# Mutating a minibinder against a polymer-forming cytoskeletal protein

The target is a polymer-forming cytoskeletal protein from unclassified Gammaproteobacteria, or possibly one domain of it.

Target sequence: MKPTLATSLVSEGTSLSGDLKFEKELVVAGSVNGSITCSGDDKGVVKILDGGALIGEINSPMIEIFGKVEATITGTNNIVIGSSANVTGTVRYHKLEVSPGAIINGELVPINELKDKHPQSQEIDDGTKNTTKK

Starting minibinder: SRYEELLEEYLFIKQMYEMYARTIFRLRAMAARNGDTPNQAELIRDLEEDLKILEEMLQELEEEMRREEERQQ

In silico complex, binder last:
């Protein structure tokens, strides 16, 4: 018997390495080292709580960050970087909200033009997932 | 035994229920401290529905465990 739940949870105290896919909602209260990818519709939401952490990559329509993130971040709809957030890396965004107190070290890259040759045209590895990351 | 299998599943689901309940509490505390965000209300609503599903599963497992105890008498 397995519950069908709308929200996936990386709980406080949990440390996870690898590729994590979710369909609708993901809450990260613990630590993730790897990739987080929304595989569902265009309403997917990732929320990194204060105290939560991510190293690696995030790809989701909506992303809300209140914790520590060292990543390539791609939010195709909306990214919220909260007052307690500490973000290092590249933030690829369509719409970006940044609260006072947020720390951002790195690049902010608009993705309003989908025909831009950078993020989509440089993704050569297709059909095969790379799971050898440490 | 069948009863032990039911108990293990019950404890697993109960742990999930507790983790989800703590997450709702934490989200509300964060919003009270830092203000709301665009996805907060929908996220809390969905977590509350997940809790209801987990609660119903716990109730079903409790009934199954009670029936298994009666069968073994």
């Amino acid at each position: 018997m397995k519950p069908t739940l709308a929200t996936s949870l990386v709980s406080e105290g949990t440390s996870l390495s690898g590729d994590l896919k979710f369909e609708k909602e993901l809450v990260v209260a613990g630590s993730v080292n790897g990739s987080i990818t929304c595989s569902g519709d265009d309403k997917g939401v990732v929320k990194i709580l204060d105290g939560g952490a991510l190293i690696g990559e995030i790809n989701s329509p909506m992303i809300e960050i209140f914790g520590k993130v060292e990543a390539t971040i791609t939010g195709t709809n909306n990214i919220v970087i909260g007052s307690s957030a500490n973000v290092t890396g590249t933030v690829r965004y369509h719409k970006l909200e940044v609260s006072p107190g947020a720390i951002i070290n790195g690049e902010l890259v608009p993705i309003n033009e989908l025909k831009d040759k950078h993020p989509q045209s440089q993704e050569i590895d297709d059909g095969t997932k790379n799971t050898t990351k440490k | 035994s069948r009863y032990e299998e039911l108990l293990e599943e019950y404890l697993f689901i109960k742990q999930m229920y507790e983790m989800y309940a703590r997450t709702i509490f934490r989200l509300r505390a964060m919003a009270a401290r830092n203000g709301d965000t665009p996805n907060q209300a929908e996220l809390i609503r969905d977590l509350e529905e997940d809790l209801k599903i987990l609660e119903e599963m716990l109730q079903e497992l409790e009934e199954e465990m009670r029936r298994e105890e009666e069968r073994q008498q």

Every structure and binding effect described here is a computational prediction, not a measurement.

## 1. R26K and D46F

What is the predicted binding outcome of R26K and D46F in the starting binder? An improvement, and this variant becomes the incumbent.

On binder helix 2, D46 pairs with target K24 but also sits near the like charge of target E25. F46 rests against target A6, K24 and E25, plausibly relieving that repulsion. On helix 1, K26 forms a salt bridge with target D50, replacing arginine's contacts with target E12, L49 and the D50 backbone. Either mutation could supply the gain.

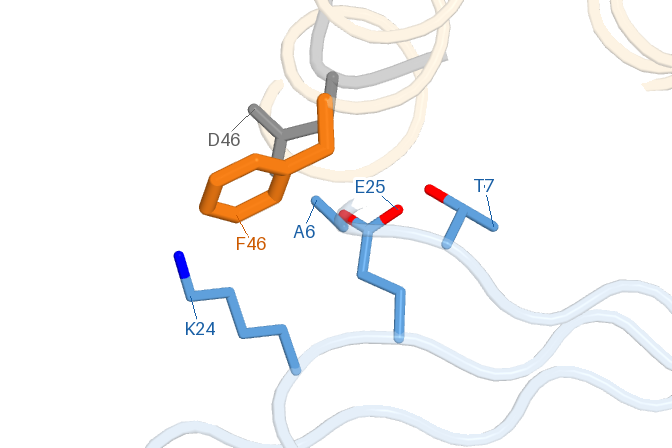
D46F beside target A6, T7, K24 and E25, with the old side chain gray, the new one orange and target residues blue. The close-ups each come from a single predicted structure, whose polar contacts are dashed; the text follows the consensus of the predictions, so the two can differ.

## 2. Y20H and L47F

Suppose Y20H and L47F are present. Is this a poorer binder? Yes, it is predicted to be far poorer, so the incumbent stays.

Binder Y20, on helix 1, lies against target L5 and L9 and hydrogen-bonds to the backbone of target T7, a residue that binder L47 touches from helix 2. The variant cannot be placed reliably on the target. Histidine may be too short and polar, or phenylalanine too bulky.

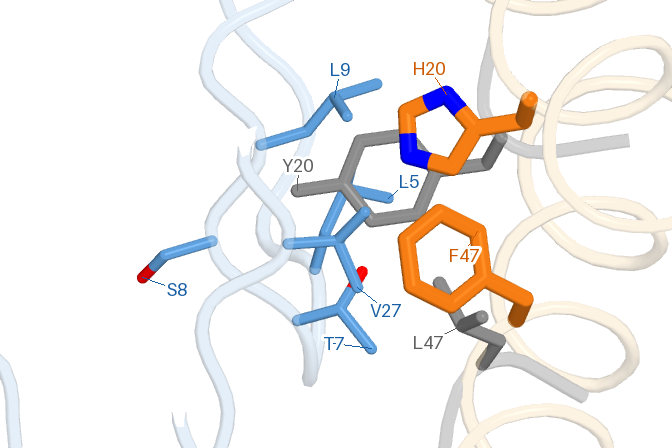
Y20H and L47F with target L5, T7, S8, L9 and V27.

## 3. M16Q and L43I

Do M16Q and L43I strengthen binding? No, predicted binding stays about the same, and neither is kept.

Binder M16 only grazes target L5, and Q16 finds no lasting partner. On helix 2, I43 preserves leucine's packing against target E25, V45 and K47, though its backbone no longer bonds to E25. A similar hydrophobic side chain seems acceptable here.

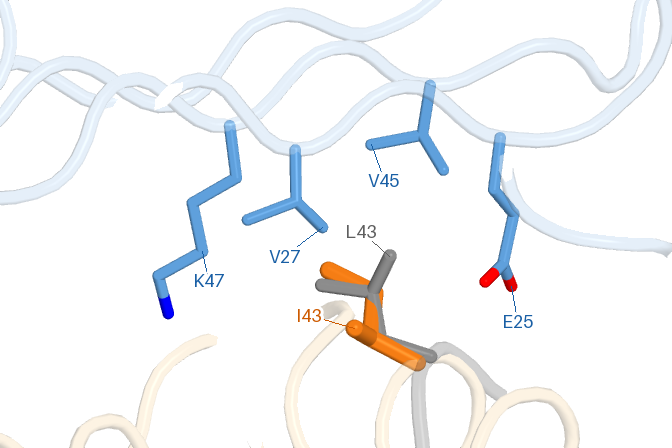
L43I with target E25, V27, V45 and K47.

## 4. M30N, N39T and L58M

What do M30N, N39T and L58M do to predicted binding? They reduce it, and the incumbent stands.

On helix 1, N30 still touches target L49 and F66, but exchanges methionine's packing against target D50 for a hydrogen bond to its backbone. Early in helix 2, T39 keeps a side-chain bond to target E64 while losing asparagine's backbone bond to it and its contact with target M62. Binder position 58 has no stable contact either way. Thinner packing may be the cost, but no mutation is isolated.

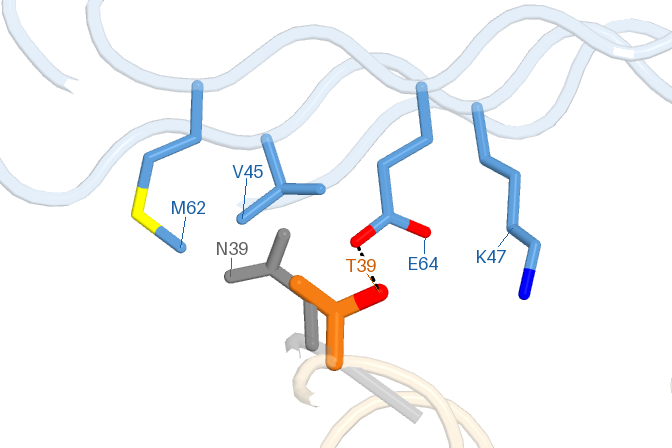
N39T with target V45, K47, M62 and E64.

## 5. R33Y and D50I

Suppose the binder carries R33Y and D50I. Does it bind more poorly? Yes, far more poorly in the prediction, and both are discarded.

Binder R33 forms a salt bridge with target D50. The binder's own D50, on helix 2, hydrogen-bonds to the backbone of target A6 and T7 and to the T7 side chain. Tyrosine lacks arginine's charge, and isoleucine's side chain cannot hydrogen-bond. Either loss could explain why no dependable binding arrangement emerges.

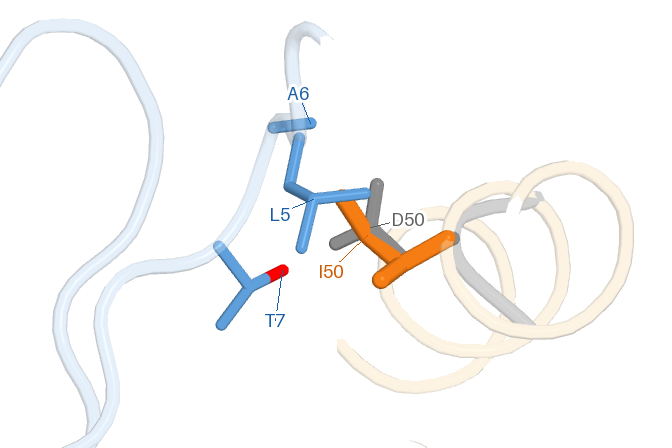
Binder D50I, laid onto the earlier design's pose, with target L5, A6 and T7.

## 6. A21S, N34Y and N39T

Do A21S, N34Y and N39T strengthen binding? Yes, predicted binding strengthens, and all three enter the incumbent.

At the end of helix 1, N34 touches only target F66. The larger Y34 also reaches target S84 and D50, hydrogen-bonding to the latter, which makes it a plausible contributor. Binder position 21 stays out of contact, and here T39 retains asparagine's contacts with target V45, M62 and E64. N39T is therefore not harmful in every setting, which shifts suspicion in variant 4 toward M30N.

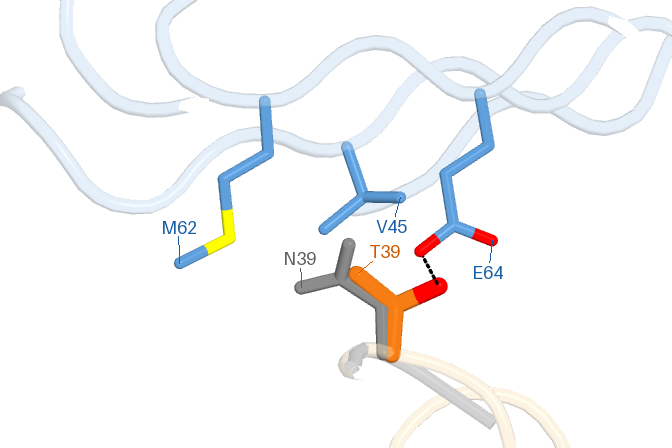
N39T with target V45, M62 and E64.

## 7. L27N and T39P

What is the computed binding outcome of L27N and T39P? A large reduction, so the incumbent is unchanged.

Binder L27, on helix 1, leans on target K47, while the backbone of binder T39 bonds to target E64. The variant has no trustworthy pose to inspect. Proline lacks the amide hydrogen that bond needs, and asparagine is a poorer partner for lysine's hydrocarbon stem, so both are suspects.

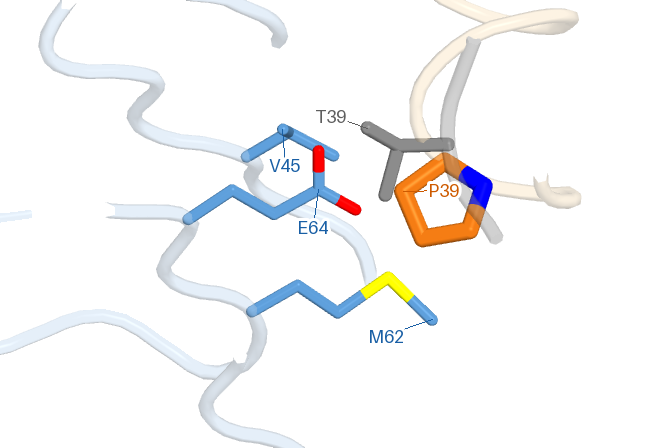
T39P, laid onto the earlier design's pose, with target V45, M62 and E64.

## 8. T37I and F46M

Suppose T37I and F46M are introduced. Does binding suffer? Yes, it is predicted to fall sharply, and neither carries forward.

In the loop between the binder's helices, T37 hydrogen-bonds to target K47 and E64. I37 has no hydroxyl and keeps only the contact with target F66. Binder M46 touches target A6 and E25 just as F46 does, so the lost loop bonds look the likelier cause.

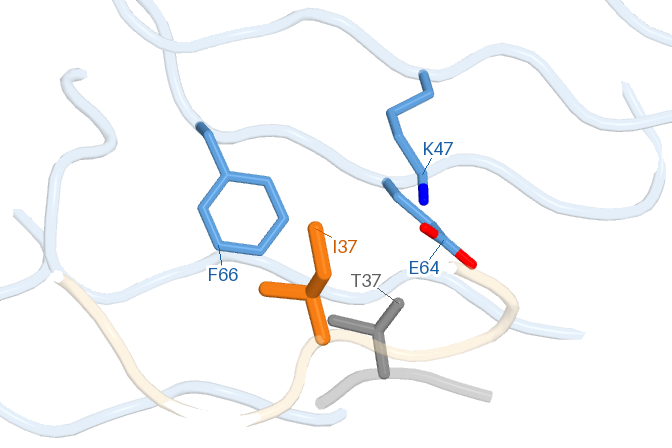
T37I with target K47, E64 and F66.

## 9. T23I and T39Y

Do T23I and T39Y tighten binding? No, computed binding is about level, and the incumbent remains.

On helix 1, I23 settles against target L9, which threonine only brushes. Binder Y39 keeps the packing and the backbone bond to target E64, while its side-chain bond moves to target N78. Position 39 apparently has room for a ring. Binder T37 loses its bond to target K47, so gains and losses may cancel.

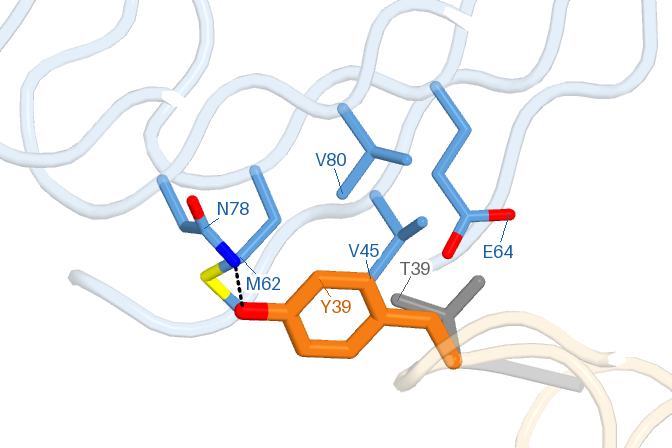
T39Y with target V45, M62, E64, N78 and V80.

## 10. L47P and D50E

What happens to modelled binding with binder mutations L47P and D50E? It drops steeply, and the variant is set aside.

In the incumbent, binder L47 and D50 together hold target L5, A6 and T7. The variant has no convincing placement. Proline probably distorts helix 2, and the longer glutamate may misalign the hydrogen bonds despite keeping the charge. These effects cannot be separated here.

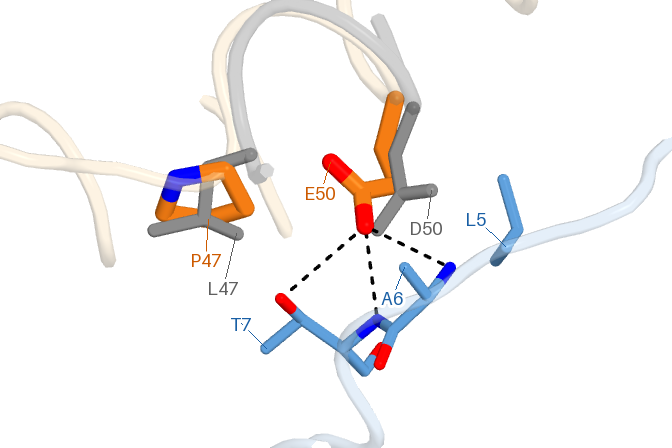
Binder D50E and L47P with target L5, A6 and T7.

## 11. E9D and M19Q

Suppose E9D and M19Q are present. Is this a poorer binder? No, it is predicted to be a better one, and it becomes the incumbent.

Both lie on helix 1. M19 skims target L9 and S11, whereas the amide of Q19 hydrogen-bonds to S11. Position 9 merely shifts a glancing contact from target K2 to M1. Elsewhere, binder I13, M16 and L54 gain contact with target P3 as binder I53 loses it. The benefit cannot be assigned to one change.

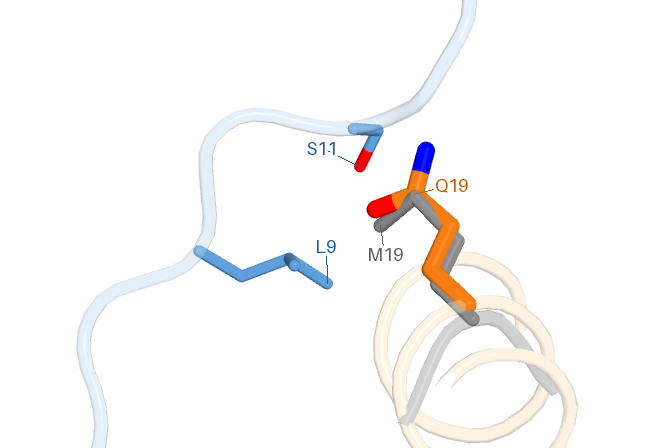
M19Q with target L9 and S11.

## 12. Q19E and T23V

Do Q19E and T23V strengthen binding? No, it is expected to stay about the same, so neither is adopted.

Binder E19 loses glutamine's bond to target S11, while V23 makes firmer contact with target L9 than threonine does. The changes may offset each other, or both may matter little.

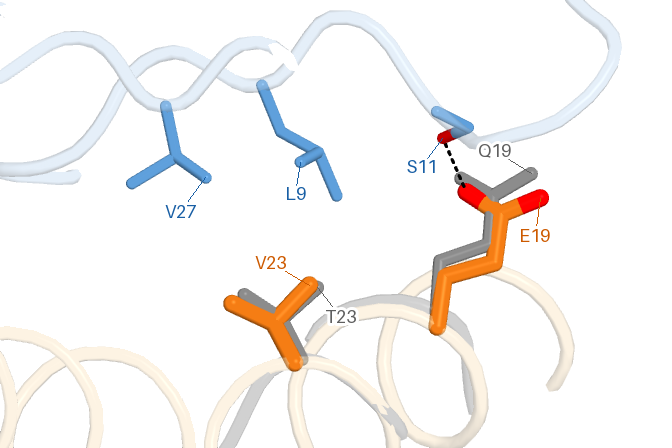
Q19E and T23V with target L9, S11 and V27.

## 13. Y20Q and M30F

What is the predicted effect of Y20Q and M30F on binding? A large reduction, leaving the incumbent in place.

The variant's pose is too uncertain to give contacts. Glutamine removes the ring that binder Y20 lays across target L5, T7 and L9. Rigid phenylalanine may also fit badly where the binder's flexible M30 meets target L49, D50 and F66.

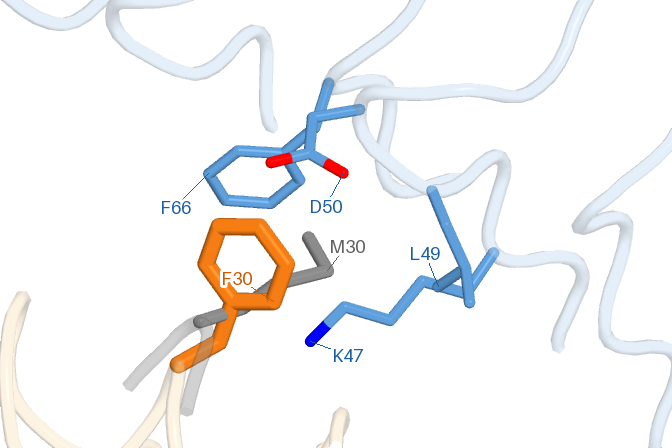
M30F, laid onto the earlier design's pose, with target K47, L49, D50 and F66.

## 14. Q19K and I53T

Suppose the binder has Q19K and I53T. Does it become poorer? No, it is predicted to be about as good, and the incumbent is retained.

Binder K19 touches target S11 without glutamine's hydrogen bond, again suggesting that the bond is dispensable. On helix 2, T53 meets target L5 as isoleucine does, so a smaller branched side chain seems sufficient.

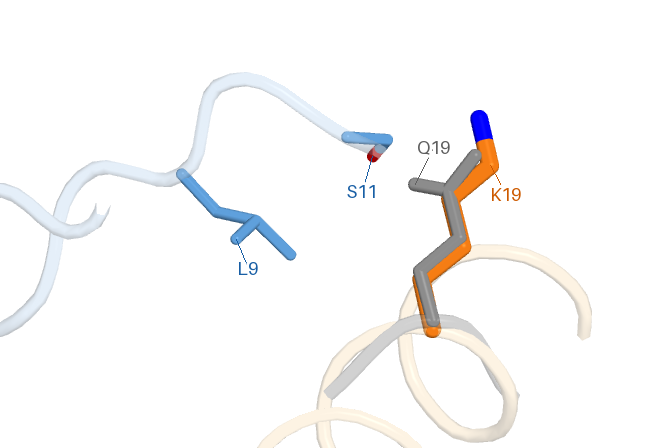
Q19K with target L9 and S11.

## 15. I13M, Y34H and T37R

Do I13M, Y34H and T37R strengthen binding? No, predicted binding gets much weaker, and none is kept.

Binder R37 reaches target V80 and forms a salt bridge with target E97, abandoning threonine's contacts with target K47, E64 and F66. Nearby, binder T39 loses its backbone bond to E64. Binder H34 bonds to target D50 and S83 but, of tyrosine's packing partners, retains only F66. Binder M13 loosens the contact with target P3. As in variant 8, disruption around the loop is a plausible cause.

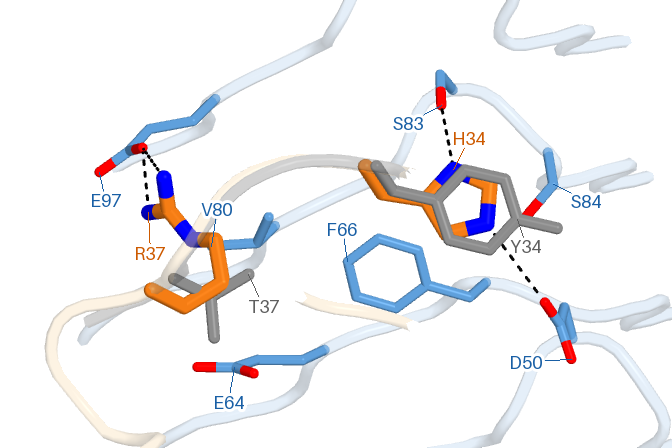
Y34H and T37R with target D50, E64, F66, V80, S83, S84 and E97.

## 16. L43K and M57F

What is the binding outcome of L43K and M57F? A large predicted reduction, so the incumbent holds.

Binder L43 nestles against target E25 and K47. K43 leaves E25 and gains a salt bridge with target E64 and a backbone bond to K47, but puts a positive charge beside that lysine. Binder L27 loses contact with target K47, and binder K26 loses its bridge to target D50. Since binder F57 keeps methionine's contacts with target M1 and P3, L43K seems more likely responsible.

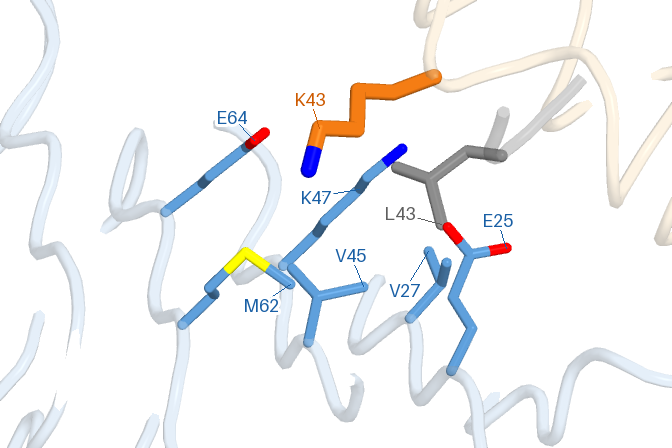
L43K with target E25, V27, V45, K47, M62 and E64.

## 17. Y20H and T23Q

Suppose Y20H and T23Q are present. Is binding poorer? Yes, it is computed to be far poorer, and the incumbent stays.

No reliable complex is predicted. Binder T23 only lightly meets target L9 and V27, whereas binder Y20 covers target L5, T7 and L9 and bonds to the T7 backbone. Together with variants 2 and 13, this implicates the loss of tyrosine, although it is never replaced alone.

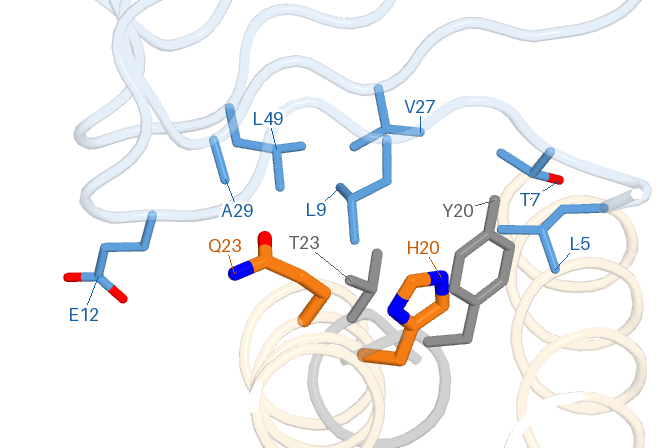
Y20H and T23Q with target L5, T7, L9, E12, V27, A29 and L49.

## The resulting design

Variant 11 is the best overall and is predicted to bind far better than the starting design. It carries E9D, M19Q, A21S, R26K, N34Y, N39T and D46F.

Final sequence: SRYEELLEDYLFIKQMYEQYSRTIFKLRAMAARYGDTPTQAELIRFLEEDLKILEEMLQELEEEMRREEERQQ

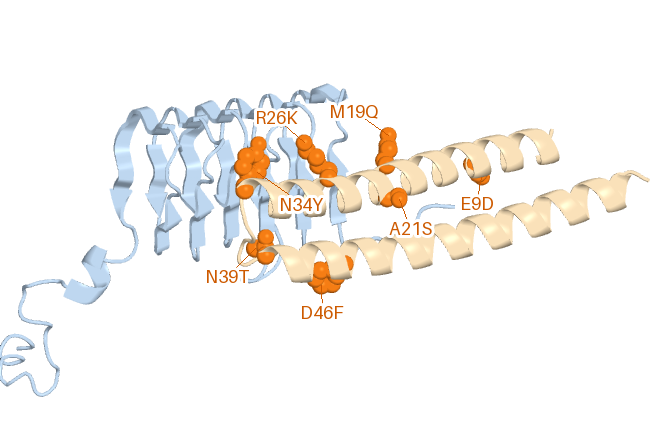
The whole final complex, with the target pale blue, the binder pale orange and side chains that differ from the start as orange spheres.

## What this target wants from a binder

Because the mutations come in groups, preferences at single positions are inferences.

Along target L5 to L9, the predictions favor hydrophobic packing combined with hydrogen bonds to the backbone, supplied by binder Y20, L47 and D50. Around target K47, E64 and F66, they favor a small hydroxyl-bearing residue at binder position 37 and an available backbone amide at 39, where asparagine, threonine and tyrosine can all fit.

They also favor aliphatic side chains at binder positions 27 and 43, flexible methionine at 30 and tyrosine at 34. Phenylalanine at 46, beside target E25, together with lysine at 26, facing target D50, is preferred to the starting pair. Binder positions 16, 19 and 53 appear more permissive, and 23 accepts valine or isoleucine.

The predictions argue against replacing binder Y20, T37 or D50, placing proline at 39 or 47, or putting a positive charge at 43. A new salt bridge does not appear to compensate for disturbing the packing and hydrogen bonds around it.